# Reshaping an antibody against dephospho-CoA kinase

Let's begin with an aspartate, a negative charge in a loop beside a run of alanines. It belongs to our target, dephospho-CoA kinase from Candidatus Marinimicrobia, and our binder is an antibody Fv.

The target: MPNYFFYMFKLGVTGSIGAGKSAASQRLVERGALVSNSDDVAKSILFSDRSILEQLLHYFGSKILDTATGKLDSKNLAAAAFQNPSHQAFLNQLLHPKVREATRQRMLLAMNEGVKLFVVDAPLIFETGLNAELDAVLVVTAPKEIRQQRVFDRSGISPEDFIARDNLQWPEVQKVAAADYVVVNDGTKENLYRRIDAIFDQLPI

The starting design: VH: QVQLVQSGAEVKKPGASVKVSCKASGYTFMDASIHWVRQAPGQGLEWMGRIKLRVNFIKYAPRLQDRVTMTRDTSTSTVYMELSSLRSEDTAVYYCASQSEDNIYWGQGTTVTVSS VL: DVVMTQSPLSLPVTLGQPASISCKSSQSLEYLDGKNQLNWFQQRPGQSPRRLIYQGSNRDPGVPDRFSGSGSGTDFTLKISRVEAEDVGVYYCLQDLSSKLLFGQGTRLEIK

Predicted starting complex, target first:
């Protein structure tokens, strides 16, 4: 009898801020993966979940809103959350369960559609224990100076803000020790893609 | 209740191979990772490798990867570990251990003795 | 890989007295939600390992309350409040981050 079970491989892609996990995920899309970006999932929840918005307003106050529209402003929220570790912890604890559940639902839909490789692209895979729900984790690395320059060039984020965001993650060496696969993204896009393709070819998909 | 039942003790000569089986019962076989761990006489526990059964994704310990092969038989809920080119230092008790979410269960162990 | 280091490696104890075993990890085992990926196992002579403690401090069902786990991050402790004869064996800390089983060296507990 034909086997109707679709065995979807679940790969995490993570890395320190500025390491280039998006580029790695994009190459995996080109190879046929379905990618769920956890930052996009979080934004979707913030837009659609009134209970989350009410809790954010209670904790942070109205400064997180756009004064013109009265709606949540992601820049204002980020500014409020990055003020100290306690604010970050509150935001993470509030959002993490919702993002995790939404990601599980996306996995279920992908599995029902016969997807063979599902990628979770997220900055805090190990820090949240999400790796326990995945089959493997790929860590994209790069030297801190390169990561800082990339973030500045892309978004104008100050050195102080870069350091604050980087310090909210495990040190890169700790992520590397826990990873199933490690890719260094300190050179050309061609080299990154070659390394991603080598990993893809090893997956049992 | 989860149970892992392993095959019986083996006596082998250097250069031979051994294949140890581990049969699972008591929960969904395909949801687990099966680890193989060995313990030489008087020594600690050494991880040999793991198979994630749902996706047939196998990782071996680097020191053993050239000599160990893990396979599954889903029809009998059984996992196999085969170690080739046996040496006297491979004399050990070999355990399978089933890991799902928050639970780890161990087989009873299989003694493999390698002697000339 | 993460290295797990136990001390002491040998622990002779008088019956009825407390015992304490340390486990240190080369890297933090703590998640953002405060959970730690650290387990304690007991291996009695001639037997398979048996889990006593999971997530640093939670006892498995059927484990006597004289066993307790504490600590977080990189430093963990297993305590036995009153050692009994049945407690003889080897105790291992284990972490399962990255889907491997990485063990400490073991602590052999014996009755004086």
């Amino acid at each position: 009898m034909p086997n109707y079970f679709f065995y979807m491989f679940k790969l995490g892609v993570t890395g320190s801020i500025g390491a280039g996990k998006s580029a790695a995920s994009q190459r995996l899309v080109e190879r046929g993966a379905l990618v769920s970006n956890s930052d996009d999932v979080a934004k979707s929840i913030l837009f659609s979940d009134r209970s989350i918005l009410e809790q954010l307003l209670h904790y942070f106050g109205s400064k997180i809103l756009d004064t013109a529209t009265g709606k949540l402003d992601s820049k204002n929220l980020a500014a409020a959350a990055f003020q100290n570790p306690s604010h970050q912890a509150f935001l993470n604890q509030l959002l993490h369960p919702k993002v995790r559940e939404a990601t599980r639902q996306r996995m279920l839909l992908a599995m029902n559609e016969g997807v063979k490789l599902f990628v979770v692209d997220a900055p805090l895979i190990f820090e949240t224990g999400l790796n326990a729900e995945l089959d493997a984790v790929l860590v994209v690395t790069a030297p801190k100076e390169i990561r800082q320059q990339r973030v500045f060039d892309r978004s104008g984020i100050s050195p102080e803000d870069f350091i604050a965001r980087d310090n909210l993650q495990w040190p890169e060496v700790q992520k590397v020790a826990a990873a199933d696969y490690v890719v260094v993204n300190d050179g050309t896009k061609e080299n990154l893609y070659r390394r991603i393709d080598a990993i893809f070819d090893q997956l049992p998909i | 209740q989860v149970q892992l039942v392993q095959s019986g003790a083996e006596v082998k000569k250097p250069g031979a191979s051994v294949k140890v089986s581990c049969k699972a019962s008591g929960y969904t076989f395909m949801d687990a990772s099966i680890h193989w761990v060995r313990q030489a006489p008087g020594q600690g526990l050494e991880w040999m490798g793991r198979i994630k059964l749902r996706v047939n994704f196998i990782k071996y310990a680097p020191r053993l990867q050239d000599r160990v092969t893990m396979t599954r038989d889903t029809s009998t809920s059984t996992v196999y570990m085969e170690l080739s080119s046996l040496r006297s230092e491979d004399t050990a008790v070999y355990y399978c251990a089933s890991q799902s979410e928050d639970n780890i269960y161990w087989g009873q162990g299989t003694t493999v003795t390698v002697s000339s | 890989d993460v290295v797990m280091t136990q001390s002491p490696l040998s622990l002779p104890v008088t019956l009825g007295q407390p015992a304490s075993i340390s486990c240190k990890s080369s890297q933090s085992l703590e998640y953002l939600d405060g959970k730690n990926q650290l387990n304690w196992f007991q291996q009695r002579p001639g037997q398979s390992p048996r889990r006593l403690i999971y997530q640093g401090s939670n006892r498995d069902p059927g484990v006597p309350d004289r066993f307790s786990g504490s600590g977080s991050g990189t430093d963990f402790t297993l305590k036995i409040s009153r050692v009994e004869a049945e407690d003889v064996g080897v105790y291992y800390c284990l972490q399962d981050l990255s889907s491997k089983l990485l063990f400490g060296q073991g602590t052999r507990l014996e009755i004086k």

Every structure and verdict here comes from computer prediction, with nothing measured at the bench. Numbering runs sequentially along each chain. Antibody residues carry VH or VL; the rest are the target's.

That aspartate, D180, starts out in a salt bridge with VH K59. Nearby, CDR-H2 covers F9 and D135, while the VL loops reach E127, W170 and A178. We compare each variant with the working design, our best so far.

## VH V55→G and VH K59→R

With VH V55→G and VH K59→R, computed binding drops sharply. In CDR-H2, the valine rests against F9 and D135, and the lysine pairs with D180. Glycine removes a side chain and arginine keeps the charge, but the variant cannot be placed reliably, leaving the cause open.

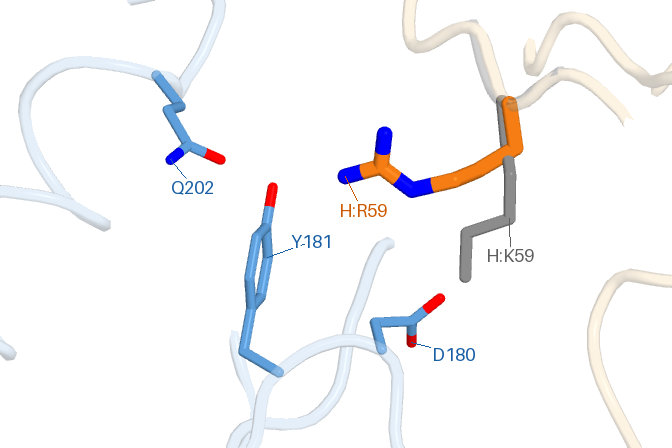
VH K59→R, overlaid on the earlier pose near D180 and Y181, with the old side chain gray, the new orange and the target blue. These views use one predicted model apiece and draw its polar contacts as dashes; the description keeps to bonds found in a majority of the models.

## VH F57→N and VL L32→T

This pair is predicted to bind far more weakly. VH F57, in CDR-H2, lies against F9, D135, A136, Y181 and P204; VL L32, in CDR-L1, touches E127 and shares a backbone hydrogen bond with it. Both replacements are smaller and more polar, and no trustworthy pose emerges.

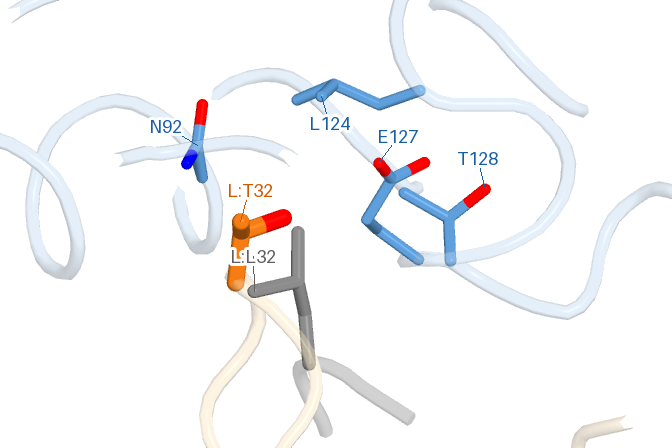
VL L32→T beside L124, E127 and T128.

## VH R54→S and VL S98→L

Here predicted affinity is about the same. VH S54 touches Y7 as the arginine did, and VL L98, in CDR-L3, still meets A178. Neither contact seems particular about side-chain size, but we keep the starting design.

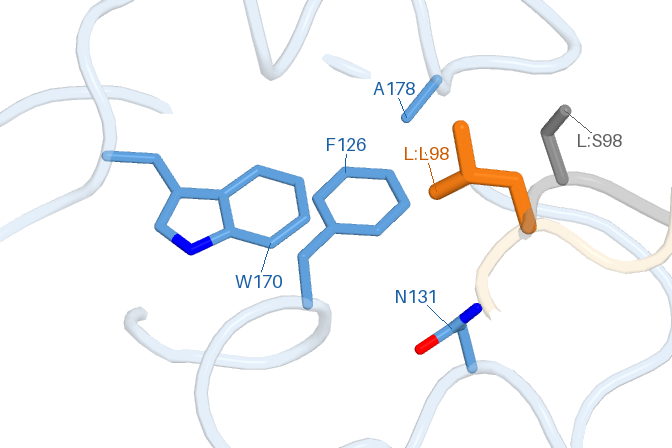
VL S98→L with N131, W170 and A178.

## VH F57→A and VL S99→R

These changes come out far behind in the prediction. Alanine strips away the ring beside F9 and Y181. VL S99 only grazes D180, so arginine might supply a complementary charge, but the pose is too uncertain to show one.

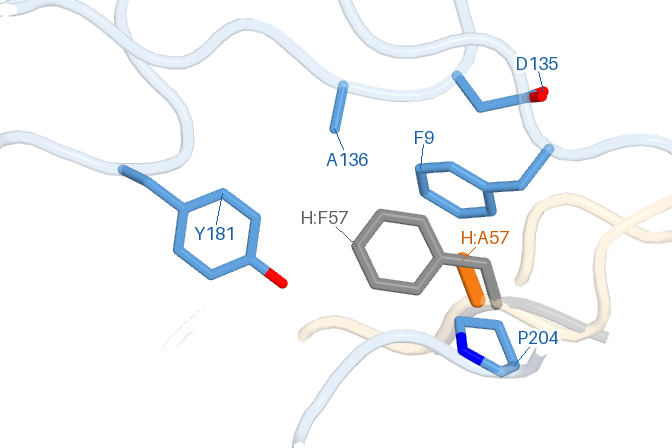
VH F57→A, overlaid on the earlier pose near F9, Y181 and P204.

## VH V55→I and VL S98→N

Computed binding goes down steeply with this pair. Isoleucine adds just one carbon beside F9 and D135, and asparagine puts an amide by A178. Both look mild, and without a dependable complex the contacts cannot explain the loss.

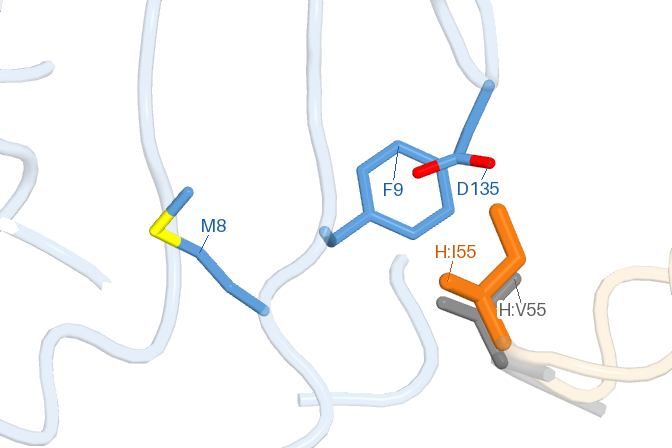
VH V55→I, overlaid on the earlier pose near F9 and D135.

## VH K52→H and VH V55→Y

Together these are predicted to weaken binding greatly. VH K52 hydrogen-bonds to the L134 backbone and touches D135, as neighboring VH V55 also does. Two rings could crowd this spot, though we have no credible pose to check.

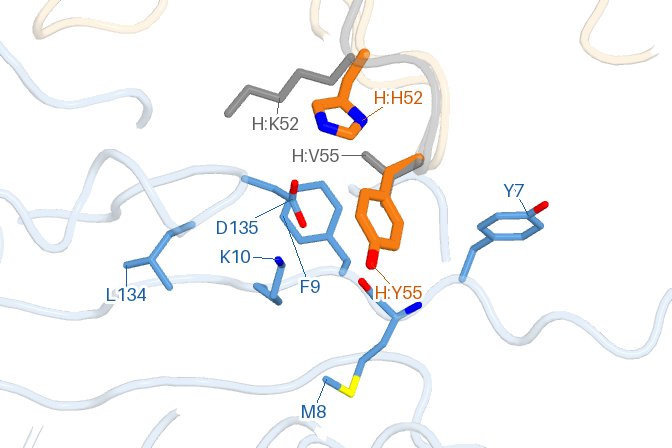
VH K52→H and VH V55→Y, overlaid on the earlier pose near F9, L134 and D135.

## VH K52→H and VL Y31→L

This combination finishes roughly level in the prediction. VH H52 bonds to the backbone of D135 instead of L134, and VL L31 trades the tyrosine's F126 contact for T128, keeping G129. Elsewhere, VH R50 pairs with D180, while VH R54 bonds to the M8 backbone but approaches the like-charged K10.

Histidine can be accommodated, then, which casts suspicion on VH Y55 in the previous variant. The working design stands.

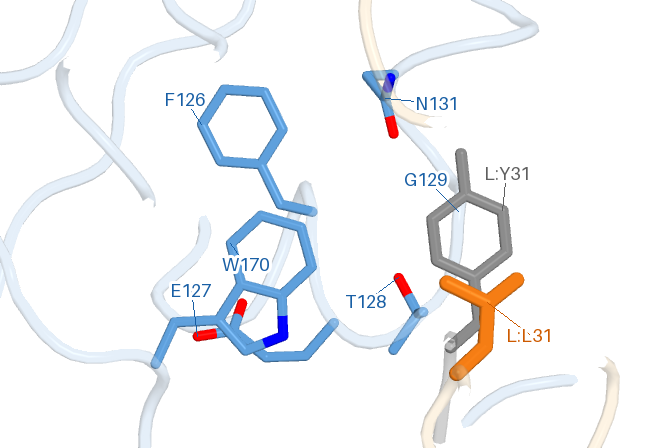
VL Y31→L among F126, T128 and G129.

## VH F57→Y and VL Y31→D

Predicted affinity is much lower for this pair. Tyrosine adds a hydroxyl to the ring near F9 and P204, and aspartate replaces the ring against F126 with a charge. Either might suit nonpolar neighbors poorly, but the placement remains unresolved.

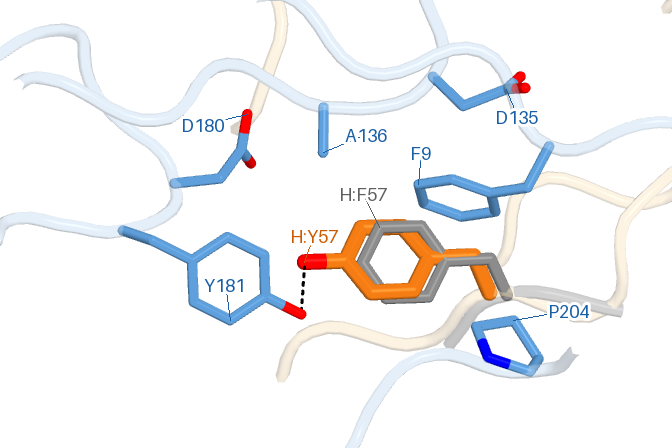
VH F57→Y near F9, Y181 and P204.

## VH R54→F and VH F57→L

The prediction puts this variant far behind. It installs a ring by Y7 and removes the one by F9. Both new residues are hydrophobic, yet no convincing pose results, so hydrophobicity alone appears insufficient.

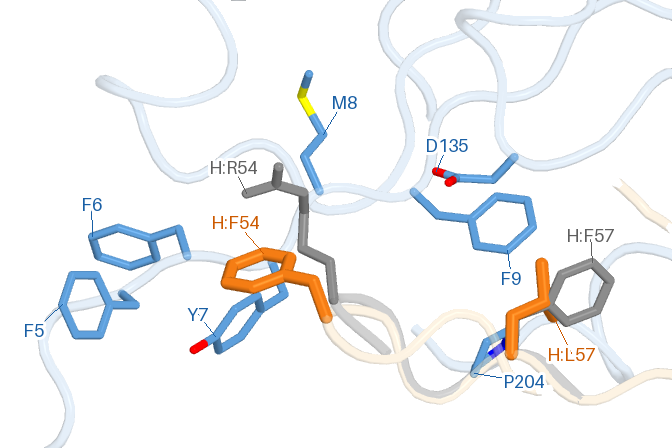
VH R54→F and VH F57→L, overlaid on the earlier pose near Y7, F9 and P204.

## VH K59→N and VL S99→W

With these changes, computed binding falls a long way. Neutral asparagine cannot keep the lysine's salt bridge to D180, and tryptophan brings bulk where serine just brushes that aspartate. Either could matter; the variant finds no settled position.

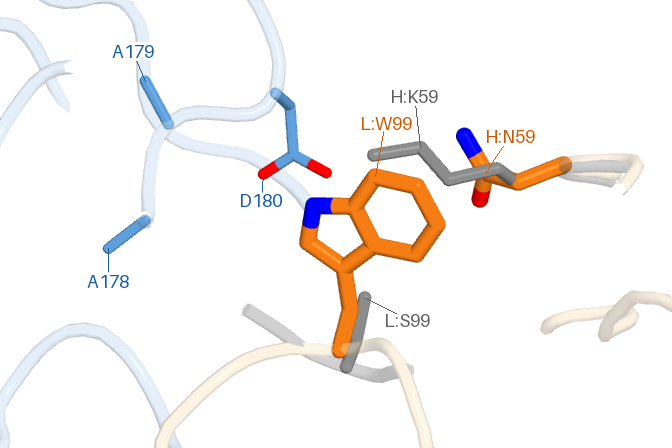
VH K59→N and VL S99→W, overlaid on the earlier pose near A178 and D180.

## VL Y31→L and VL L97→E

This variant is predicted to bind more tightly, and it becomes the working design. VL L31 again lies against T128 and G129. In CDR-L3, VL E97 gives up the leucine's W170 contact and only skims A178. VL S98 shifts from A178 to A132, and VL S28 loses its backbone bond to Q174.

The glutamate gains no salt bridge, so perhaps the VL loops simply sit better. We cannot credit either change alone.

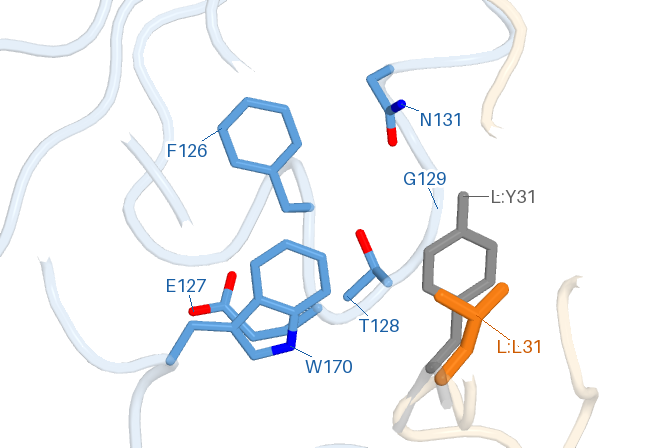
VL Y31→L beside F126, T128 and G129.

## VH F57→V and VL K100→R

Computed binding goes up with this pair, and we carry both forward. VH V57 keeps F9 and meets D180, letting go of the ring's other partners. In CDR-L3, VL R100 settles against A177, which lysine hardly reached.

Now look at the neighbors. VH R50 takes over the D180 salt bridge from VH K59, which bonds to the A177 backbone, and VH K52 adds a bond to the D135 backbone. Compact valine may allow this rearrangement, but size cannot be everything: the alanine variant fares badly, albeit with different companions.

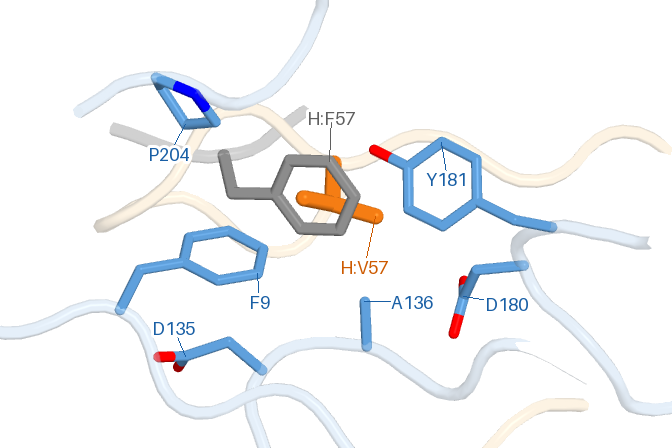
VH F57→V with F9, D180 and Y181.

## VH R50→H and VL R100→H

These histidines are predicted to weaken binding severely. VH H50, in CDR-H2, loses the D180 salt bridge and any lasting target contact, while VL H100 slides from A177 to A178. VH K52 picks up D180 but releases the L134 backbone. Shorter and mostly neutral, histidine probably cannot replace arginine's reach and charge.

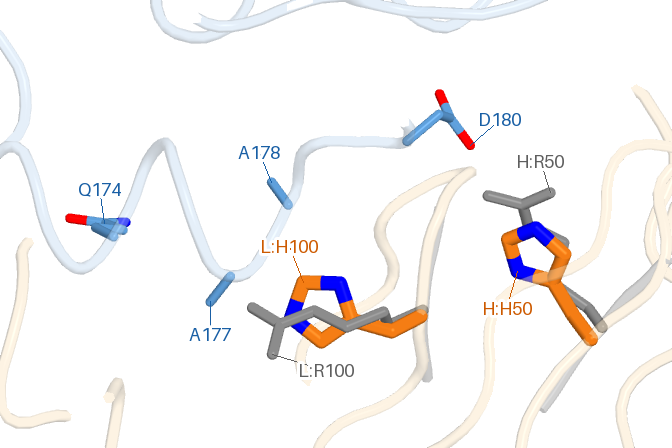
VH R50→H and VL R100→H near A177, A178 and D180.

## VL E97→D and VL S99→K

Predicted affinity is lower here. Both positions keep the working design's hydrogen bonds, from the backbone of VL 97 to N131 and from VL 99 to the A178 backbone. VL K99 also pairs with D180, but VH R50 and VH V57 lose that aspartate, and VH K52 loses the D135 backbone. The new salt bridge seems to displace a better arrangement.

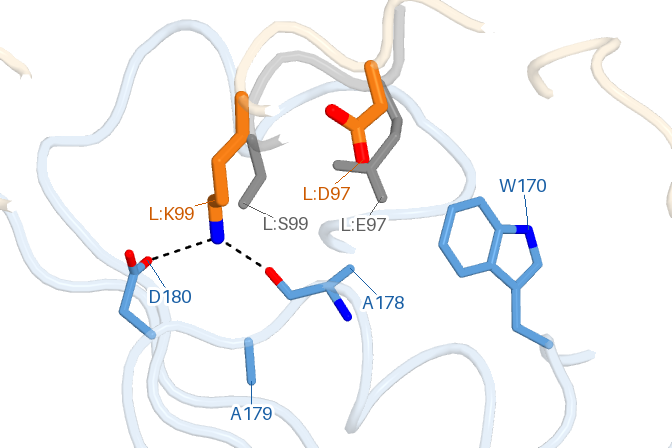
VL E97→D and VL S99→K near A178 and D180.

## VH K59→E and VL S99→N

This pair comes out far behind in the prediction. VH K59 donates hydrogen bonds to the A177 and A179 backbone, which glutamate's side chain cannot do, and the acid may repel D180. Asparagine could disturb the serine's bond to A178. With no reliable pose, both explanations remain inferences.

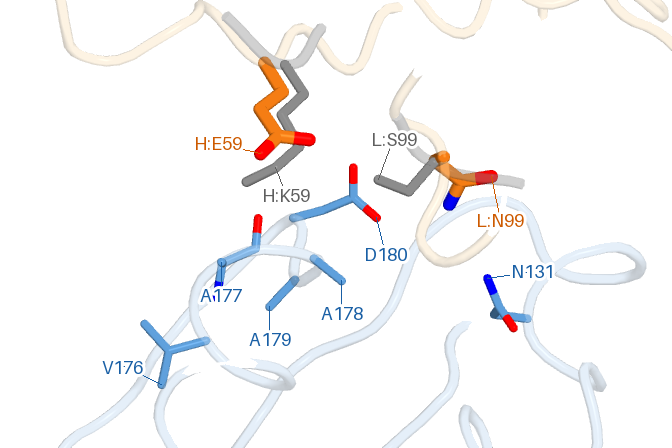
VH K59→E and VL S99→N, overlaid on the earlier pose near A177, A178 and D180.

## What this target wants

The best design combines VH F57→V with VL Y31→L, L97→E and K100→R. It has a confidently modelled interface and is predicted to bind far more tightly than the start.

Its sequence: VH: QVQLVQSGAEVKKPGASVKVSCKASGYTFMDASIHWVRQAPGQGLEWMGRIKLRVNVIKYAPRLQDRVTMTRDTSTSTVYMELSSLRSEDTAVYYCASQSEDNIYWGQGTTVTVSS VL: DVVMTQSPLSLPVTLGQPASISCKSSQSLELLDGKNQLNWFQQRPGQSPRRLIYQGSNRDPGVPDRFSGSGSGTDFTLKISRVEAEDVGVYYCLQDESSRLLFGQGTRLEIK

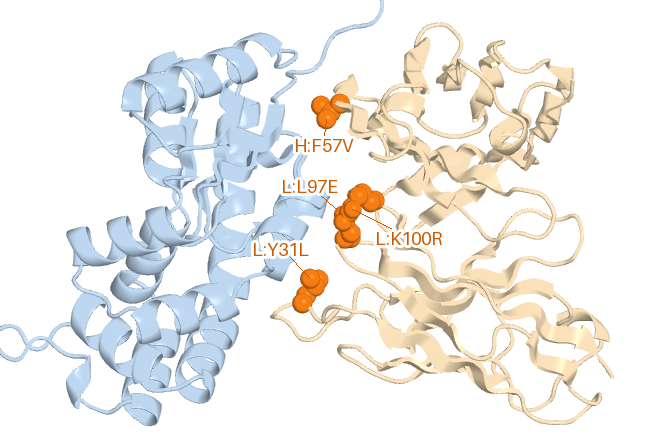
The whole final complex, with the target pale blue, the binder pale orange and changed side chains as orange spheres.

Remembering that every change comes paired, what do the predictions favor? First, long, positive side chains in CDR-H2: VH R50 for D180, VH K59 for the A177 and A179 backbone, and VH K52 for the L134 and D135 backbone, although histidine appears tolerable at VH 52. Second, compact valines at VH 55 and 57, against F9.

In VL, they favor leucines at 31 and 32 along E127 to G129, glutamate at 97 with its backbone bonded to N131, a small serine at 99 by A178, and arginine at 100 against A177. VH 54 and VL 98 look more permissive.

They discourage replacing VH V55, VH K59 or VL S99, removing the charge at VH 50, and adding a rival for D180. Counterintuitively, an extra salt bridge can accompany weaker predicted binding, so always check what the neighbors give up.